# Minibinder against the Smr/MutS family protein of unclassified *Acidocella*

The target was a Smr/MutS family protein from unclassified *Acidocella*; the sequence shown may be one domain of it. Smr domains are generally associated with cutting nucleic acids. Everything said here about binding comes from computed structure predictions, not from measurement, and that covers both the structures and the outcomes.

Target sequence: ALEGAPAGLDKATWAKFRTQKIRAEARLDLHGHTATHAHAEVRRFLEAAHDLHMRCVEIITGQGEVIARELPHWLNAPGLRPLILAISHPHARNRGAVRVLLRRIRA

## The site and the starting binder

The site combined a target strand (Ala26 to Asp29), the loop before it (Arg23 to Glu25) and a helix with a greasy face (Phe45, Ala48, Ala49, Leu52), bordered by Met54, His33 and Glu41.

The starting design was an 81-residue minibinder.

Starting binder: GNEDEEVWATVRIDEDGRASIAYRADADPEVKRLLFELGEAKDIRKILELVRKMPNYKIEVEEKEEGGEKYIIIRIRRKRQ

A model of the two together, with the target as the first chain:
């Protein structure tokens, strides 16, 4: 799905993203939220970050298994997928964090 | 005590003036909106003035250095009543 970065992503950027060398410009912490409220907040967060030309952001789901399982599905949905160039889990054991590389807005 | 007050949002400003924001999803909508205005306009003084006027928030500003890099960290806490 999103792991195959589109042709518009250069190799150096992809390598830096996968190794966490790109700084996240914003982080959203969903800890303690219900899945319904978290979904709405993720949408608003990514839309705002994309509108502001942010390159990389991070979403913290916390220890809640429901939100962590649902987040990839939310990111792949038609409303959000067009904003996203790639995603990465920065720590193999930390399922509570996802980094999102956003598609650039044409200058 | 004061240590029971939750940090709702953090702004980090590095030496080149680039801001990064972090916030809890349950932060008040006004705080979330202001944080994104900061990232857009890079007008941290204006944002801090607006947040300081909100009666239920307090701002802590600290200059730090880690690994040879200096940065400013701003913590926005919501006071519990």
């Amino acid at each position: 799905a999103l792991e195959g970065a589109p042709a518009g992503l250069d190799k150096a950027t992809w390598a830096k993203f996968r190794t966490q060398k790109i700084r996240a410009e914003a982080r959203l912490d969903l800890h303690g939220h219900t899945a319904t409220h978290a979904h709405a907040e993720v949408r608003r967060f990514l839309e705002a970050a994309h509108d502001l030309h942010m390159r990389c952001v991070e979403i913290i789901t916390g220890q809640g298994e429901v939100i962590a399982r649902e987040l990839p599905h939310w990111l792949n949905a038609p409303g959000l997928r067009p904003l996203i160039l790639a995603i990465s889990h920065p720590h193999a054991r930390n399922r509570g964090a996802v980094r999102v590389l956003l598609r650039r807005i044409r200058a | 005590g004061n240590e029971d007050e939750e940090v709702w949002a953090t702004v980090r400003i590095d030496e080149d003036g680039r801001a990064s924001i972090a916030y809890r999803a349950d932060a008040d909508p006004e705080v979330k909106r202001l944080l994104f205005e900061l990232g857009e306009a890079k007008d941290i003084r204006k944002i801090l003035e607006l947040v300081r006027k909100m009666p239920n928030y307090k701002i802590e500003v600290e200059e730090k250095e880690e690994g040879g890099e200096k940065y400013i960290i701003i913590r926005i806490r919501r006071k519990r009543q």

In the model, binder strand 2 (Ser20 to Arg24) ran along the target strand, with Ile21, Tyr23 and Ala25 making backbone hydrogen bonds to it. Helix 1 placed Phe36 against the greasy face. Asp14 and Lys32 formed salt bridges with the target's Arg23 and Glu41. Below, "the parent" is the best design so far, and each variant was built on it.

## p.Asp14Tyr/p.Lys32Tyr

These mutations replaced both salt-bridging residues with tyrosine: Asp14, paired with the target's Arg23, and Lys32, paired with its Glu41.

The grip of the p.Asp14Tyr/p.Lys32Tyr variant on the target was predicted to loosen greatly, so the parent stayed. The model gave no reliable placement for either tyrosine. Tyrosine carries no charge to replace a salt bridge, which may have contributed.

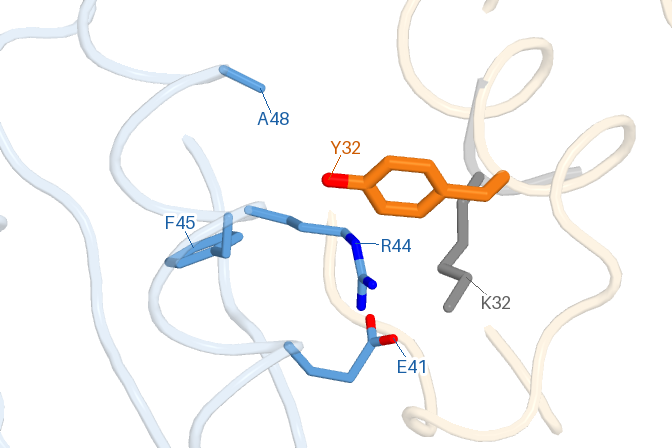
Close-up of p.Lys32Tyr, old side chain gray and new one orange, laid onto the earlier pose with the target's Glu41, Arg44, Phe45 and Ala48 in blue. Here and below, any dashes link polar atoms that lie close in one sampled model; the description keeps to bonds found in a majority of the models.

## p.Ala19Pro/p.Arg24Lys

Both positions lie on strand 2. Ala19 made only slight contact with the target's Glu25, while Arg24 lay against its Asp29.

Provided p.Ala19Pro/p.Arg24Lys was present, the binder's hold on the target was expected to tighten, and this variant became the parent. Pro19 now made a backbone hydrogen bond to the target's Arg23. Lys24 kept the Asp29 contact, as might be expected with the positive charge preserved. The two effects were not separated.

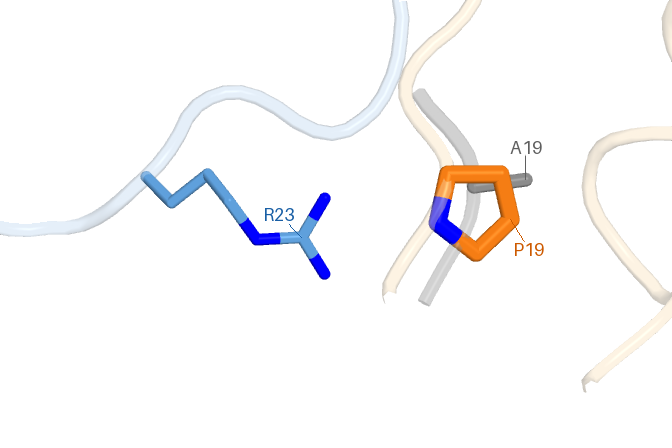
Close-up of p.Ala19Pro with the target's Arg23.

## p.Arg18Asn/p.Ser20Asn

Arg18, at the start of strand 2, only grazed the target's Arg23. Ser20 sat against its Glu25.

What was modeled in this case was p.Arg18Asn/p.Ser20Asn, and it appeared to impair binding to the target severely. The parent was kept. Neither asparagine had a dependable position. The old contacts were modest, so they do not explain the size of the loss.

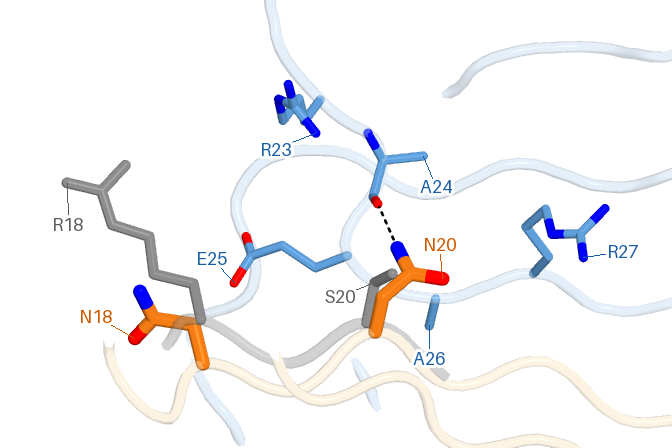
Close-up of p.Ser20Asn and p.Arg18Asn with the target's Arg23, Ala24, Glu25, Ala26 and Arg27.

## p.Ser20Lys/p.Phe36Val

Ser20 again lost its place beside the target's Glu25. On helix 1, Phe36 had filled the greasy patch formed by the target's Phe45, Ala48, Leu52 and Met54.

The grip of the p.Ser20Lys/p.Phe36Val variant was predicted to loosen greatly, and it was dropped. The binder shifted to another part of the target, where Lys20 met Pro90 and Val36 only brushed Pro72 and His73. Valine is smaller than phenylalanine and may have filled the original patch too poorly to hold the binder there.

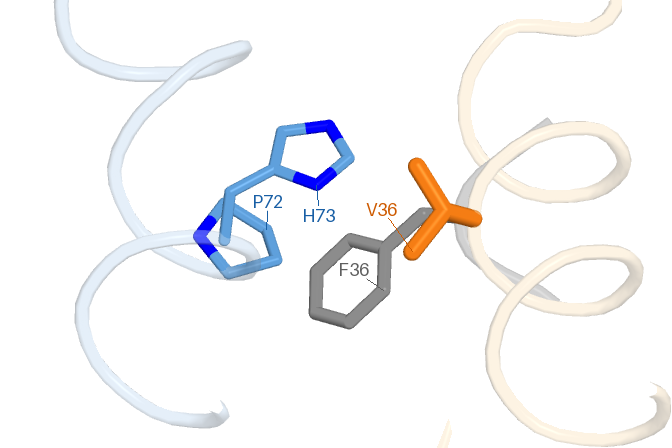
Close-up of p.Phe36Val, with the old binder laid onto the new pose and the target's Pro72 and His73 drawn.

## p.Lys24Leu/p.Ala25Arg

Lys24 touched the target's Asp29. Ala25, in the following loop, shared backbone hydrogen bonds with Asp29 and nestled among the target's Leu30, His33 and Glu41.

Provided p.Lys24Leu/p.Ala25Arg was present, the binder's hold was expected to loosen greatly; the parent was unchanged. Neither new residue could be placed with confidence. Arginine is far bulkier than alanine, and leucine gives up the charge facing Asp29; either could have hurt.

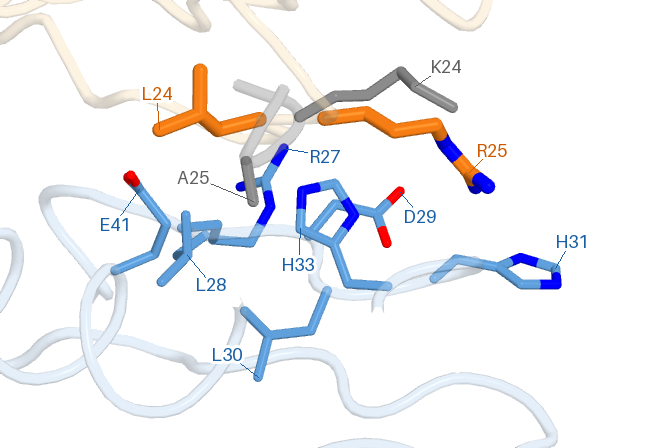
Close-up of p.Ala25Arg and p.Lys24Leu, laid onto the earlier pose with the target's Arg27, Leu28, Asp29, Leu30, His31, His33 and Glu41.

## p.Pro19Asp/p.Phe36Val

Pro19 supplied the backbone hydrogen bond to the target's Arg23, and Phe36 occupied the greasy patch.

What was modeled here was p.Pro19Asp/p.Phe36Val, and it appeared to impair binding to the target badly, so it went no further. The binder again moved away, with Asp19 skimming the target's His89, Pro90 and His91 and Val36 resting on Pro72. As before, valine's smaller size is a plausible contributor, though Asp19 cannot be excluded.

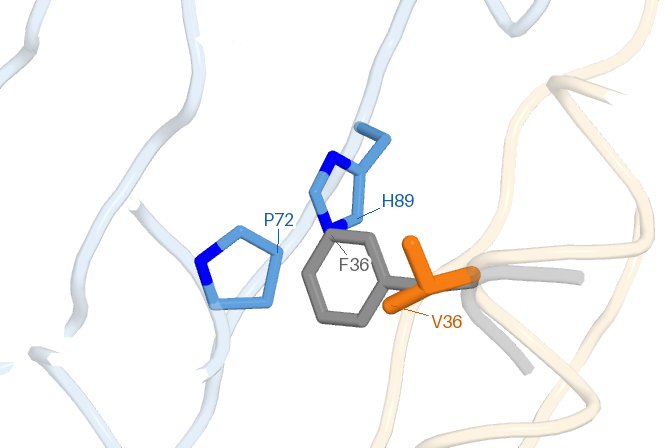
Close-up of p.Phe36Val, with the old binder laid onto the new pose and the target's Pro72 and His89 drawn.

## p.Arg18Phe/p.Tyr23Leu

Arg18 had only its slight contact with the target's Arg23. Tyr23, central in strand 2, paired through its backbone with the target's Arg27 and Asp29 and lay on Leu28 and Phe45.

The grip of the p.Arg18Phe/p.Tyr23Leu variant was predicted to loosen greatly, leaving the parent in place. No trustworthy position emerged for either residue. Leucine is greasy but lacks an aromatic ring, which may matter beside Phe45.

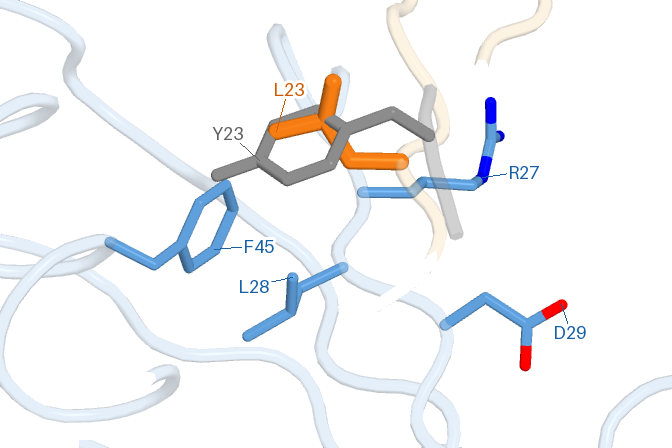
Close-up of p.Tyr23Leu with the target's Arg27, Leu28, Asp29 and Phe45.

## p.Lys32Gln/p.Phe36Trp

Lys32 held the salt bridge to the target's Glu41, one helical turn from Phe36 in its greasy patch.

Provided p.Lys32Gln/p.Phe36Trp was present, the binder's hold was expected to loosen greatly, and the parent remained. The binder settled elsewhere: Trp36 hydrogen-bonded to the backbone of the target's Ala68 and sat on Leu71, Pro72, His89 and Val98, while Gln32 barely met Asn76. Tryptophan may be too large for the original patch, but the lost lysine charge is an equally open explanation.

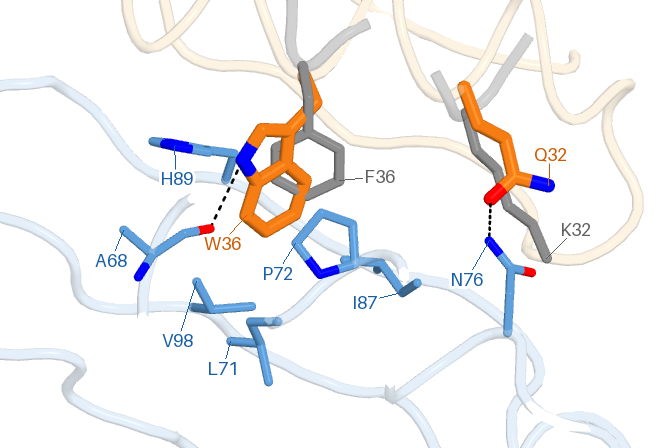
Close-up of p.Phe36Trp and p.Lys32Gln, with the old binder laid onto the new pose and the target's Ala68, Leu71, Pro72, Asn76, Ile87, His89 and Val98 drawn.

## p.Ile21Tyr/p.Tyr23Thr

Ile21 shared backbone hydrogen bonds with the target's Glu25 and Arg27 and covered Ala26. Tyr23 did the equivalent further along, against Leu28 and Phe45.

What was modeled was p.Ile21Tyr/p.Tyr23Thr, and it appeared to impair binding to the target severely. It was not carried forward. Neither side chain was placed reliably. Threonine is small and offers little greasy surface to Leu28 and Phe45, a likely part of the loss.

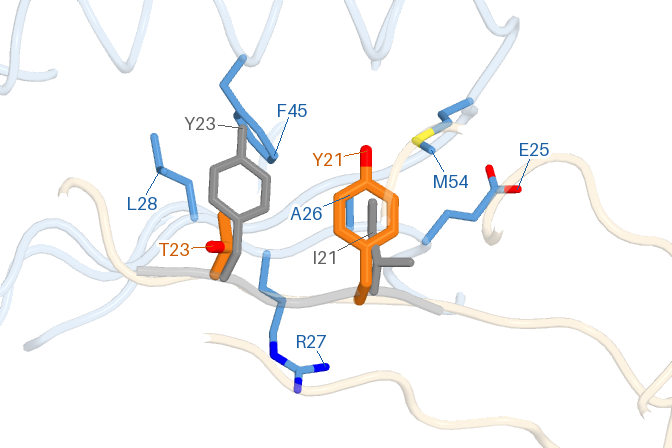
Close-up of p.Ile21Tyr and p.Tyr23Thr, laid onto the earlier pose with the target's Glu25, Ala26, Arg27, Leu28, Phe45 and Met54.

## p.Tyr23Asp/p.Phe36Trp

Here the two aromatic residues that both touched the target's Phe45 changed together.

The grip of the p.Tyr23Asp/p.Phe36Trp variant was predicted to loosen greatly, and the parent stood. The model settled on no position for either residue. A negative charge at 23 is poorly suited to greasy Leu28 and Phe45, which may account for some of the damage.

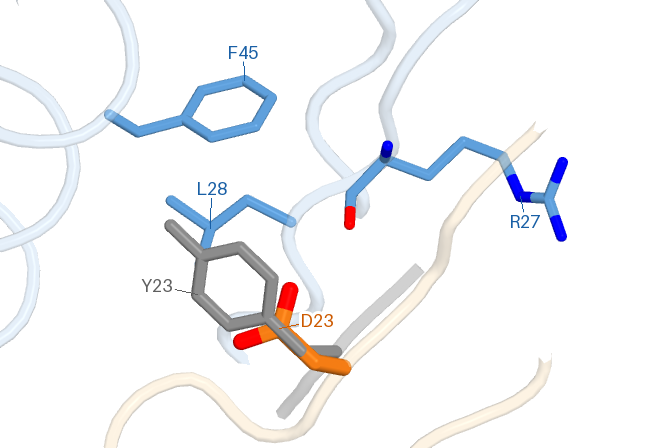
Close-up of p.Tyr23Asp, laid onto the earlier pose with the target's Arg27, Leu28 and Phe45.

## p.Phe36Gln/p.Pro55Lys

Phe36 was the greasy-patch residue. Pro55, in a loop, had no steady contact with the target.

Provided p.Phe36Gln/p.Pro55Lys was present, the binder's hold was expected to loosen greatly, so the variant was set aside. Both new residues lacked a dependable placement. Since Pro55 was not at the interface, polar glutamine in a greasy patch is the likelier cause.

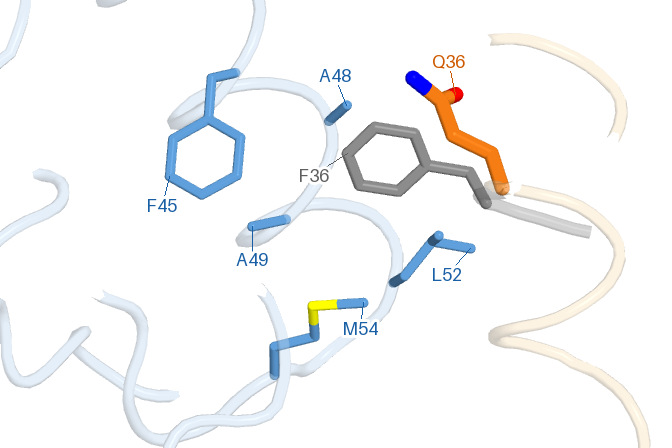
Close-up of p.Phe36Gln, laid onto the earlier pose with the target's Phe45, Ala48, Ala49, Leu52 and Met54.

## p.Ile21Phe/p.Phe36Leu

Ile21 covered the target's Ala26 from the strand, and Phe36 filled the patch from the helix.

What was modeled was p.Ile21Phe/p.Phe36Leu, and it appeared to impair binding to the target, though less drastically than a full collapse. The parent was retained. Phe21 kept its backbone pairing and added Met54, but Leu36 held only Ala48. Leucine's smaller reach probably cost more than Phe21 gained.

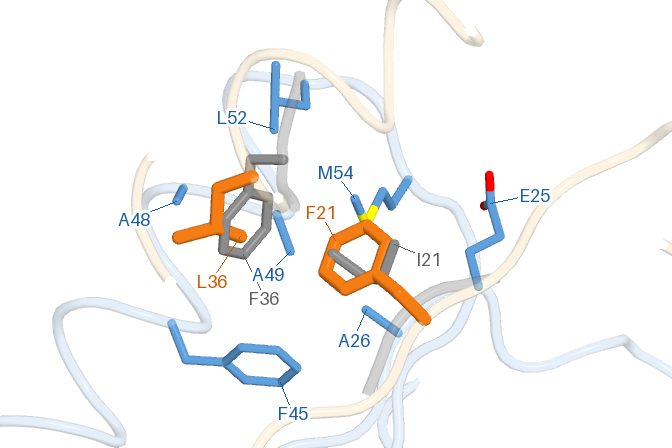
Close-up of p.Ile21Phe and p.Phe36Leu with the target's Glu25, Ala26, Phe45, Ala48, Ala49, Leu52 and Met54.

## p.Pro29Asp/p.Gly39Tyr

Both positions are on helix 1, and neither had a steady contact with the target.

The grip of the p.Pro29Asp/p.Gly39Tyr variant was predicted to tighten, making it the new parent. Tyr39 hydrogen-bonded to the target's Glu25 and lay on Glu25, Leu52 and Met54; Asp29 still touched nothing. Tyrosine's mix of ring and hydroxyl suits a spot that is part greasy, part charged. The gain probably came from Tyr39, although Asp29 was not tested apart.

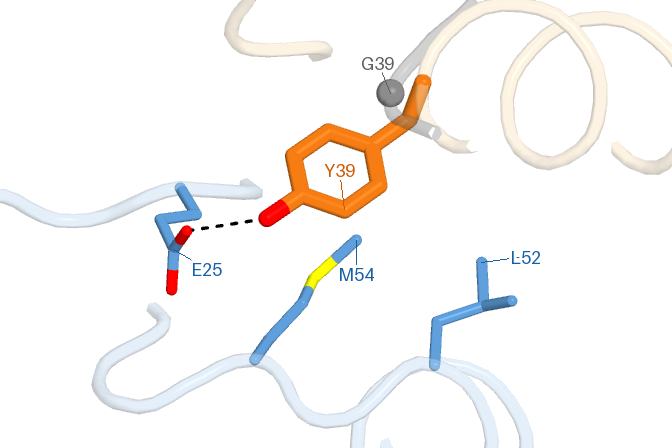
Close-up of p.Gly39Tyr with the target's Glu25, Leu52 and Met54.

## p.Asp14Trp/p.Asp26Thr

Asp14 formed the salt bridge with the target's Arg23. Asp26, in the loop after strand 2, made a backbone hydrogen bond to the target's His33 and rested on it.

Provided p.Asp14Trp/p.Asp26Thr was present, the binder's hold was expected to stay about the same; the parent was kept. Trp14 lay on Arg23, and Thr26 still touched His33 without the hydrogen bond. The binder's Asp16 and Glu69 gained salt bridges with Arg23, which may have offset the loss, while its Arg12 came close to the like-charged Arg27.

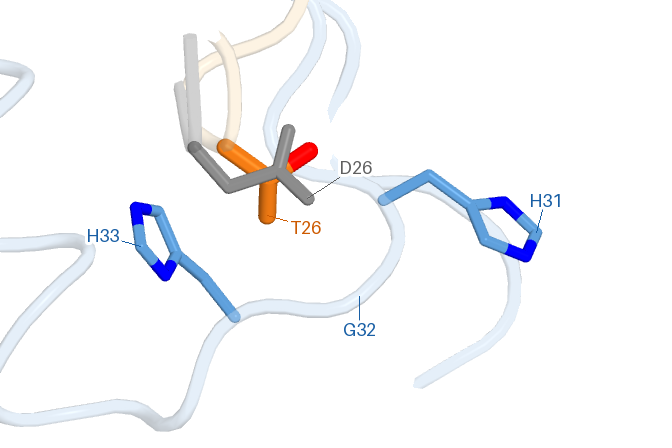
Close-up of p.Asp26Thr with the target's His31, Gly32 and His33.

## p.Tyr23Phe/p.Phe36Ile

Tyr23 lay on the target's Leu28 and Phe45, with Phe36 nearby in the patch.

What was modeled was p.Tyr23Phe/p.Phe36Ile, and it appeared to impair binding to the target severely. The parent did not change. Phe23 reproduced every contact of Tyr23, whereas Ile36 kept only Leu52. The smaller, non-aromatic isoleucine is therefore the likelier culprit, though the pair was not split.

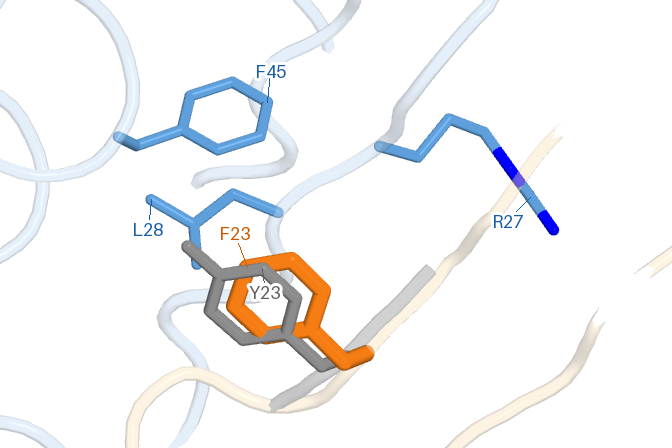
Close-up of p.Tyr23Phe with the target's Arg27, Leu28 and Phe45.

## p.Asp26Ser/p.Arg45Glu

Asp26 had its hydrogen bond and contact with the target's His33. Arg45, on helix 2, had no steady contact.

The grip of the p.Asp26Ser/p.Arg45Glu variant was predicted to neither tighten nor loosen appreciably, so the parent stayed. Ser26 only grazed His33, and Glu45 remained clear of the target. The His33 contact at this position seems to contribute little.

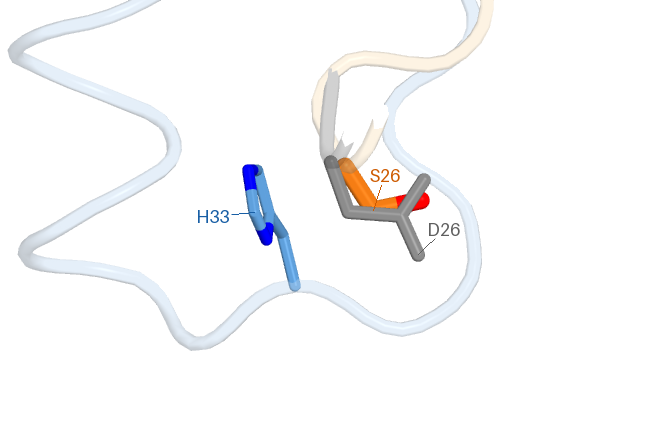
Close-up of p.Asp26Ser with the target's His33.

## p.Ser20Thr/p.Lys70Thr

Ser20 sat against the target's Glu25; Lys70, on strand 4, had no steady contact.

Provided p.Ser20Thr/p.Lys70Thr was present, the binder's hold was expected to remain about the same, and the parent was not replaced. Thr20 kept Glu25 and added a hydrogen bond to the target's Arg23. Thr70 stayed out of contact. The contacts do not show why the extra bond brought no predicted gain.

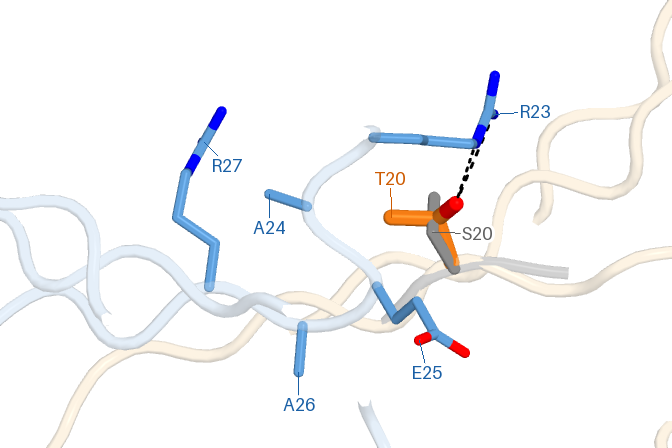
Close-up of p.Ser20Thr with the target's Arg23, Ala24, Glu25, Ala26 and Arg27.

## The final design

The overall best was the parent carrying p.Ala19Pro/p.Arg24Lys/p.Pro29Asp/p.Gly39Tyr, predicted to bind far better than the starting design.

Final binder: GNEDEEVWATVRIDEDGRPSIAYKADADDEVKRLLFELYEAKDIRKILELVRKMPNYKIEVEEKEEGGEKYIIIRIRRKRQ

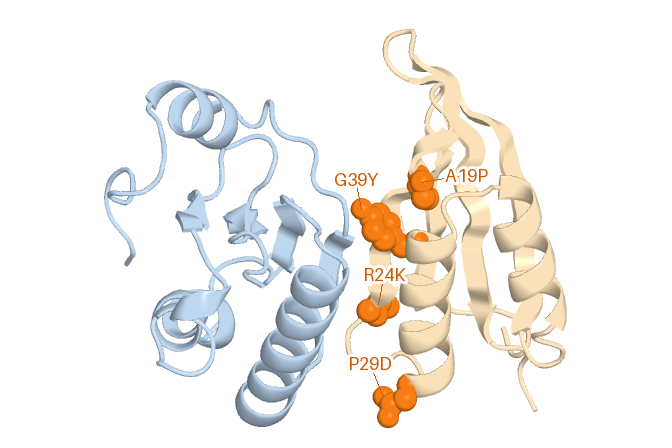
The whole final complex, target pale blue and binder pale orange, with the side chains that differ from the start (Pro19, Lys24, Asp29 and Tyr39) as orange spheres.

## What this target wants from a binder

The predictions favor a strand laid along the target's Glu25 to Asp29, backed by a helix on its greasy face. Position 36 carried the clearest lesson: Phe fitted, while every variant with Val, Leu, Ile, Trp or Gln there was predicted to be worse. Each had a partner mutation, but the pattern was consistent. Smaller, larger and polar side chains are all best avoided at this spot.

At position 23, an aromatic side chain looks safest. Leu, Thr and Asp all appeared in failed pairs; Phe preserved the contacts, but its own effect remains unclear. Ile21 is worth keeping, since neither Phe nor Tyr came with an improvement. A small residue at 25 and a positive one at 24 also seem prudent, though their replacements were tested only together.

Tyr39 is the most promising addition, reaching Glu25, Leu52 and Met54 at once. Pro19 arrived with a gain shared with Lys24, but its hydrogen bond was not among the contacts of the final model, so its role is uncertain.

Charge matters at the edges. Lys32 facing the target's Glu41 is favored, with the caveat that its losses were never isolated. Acidic residues near the target's Arg23 make sense, yet Asp14 could apparently be replaced by Trp when other acids stepped in. Position 26 tolerated Thr and Ser, and position 20 accepted Thr, while Asn and Lys at 20 appeared only in failed pairs.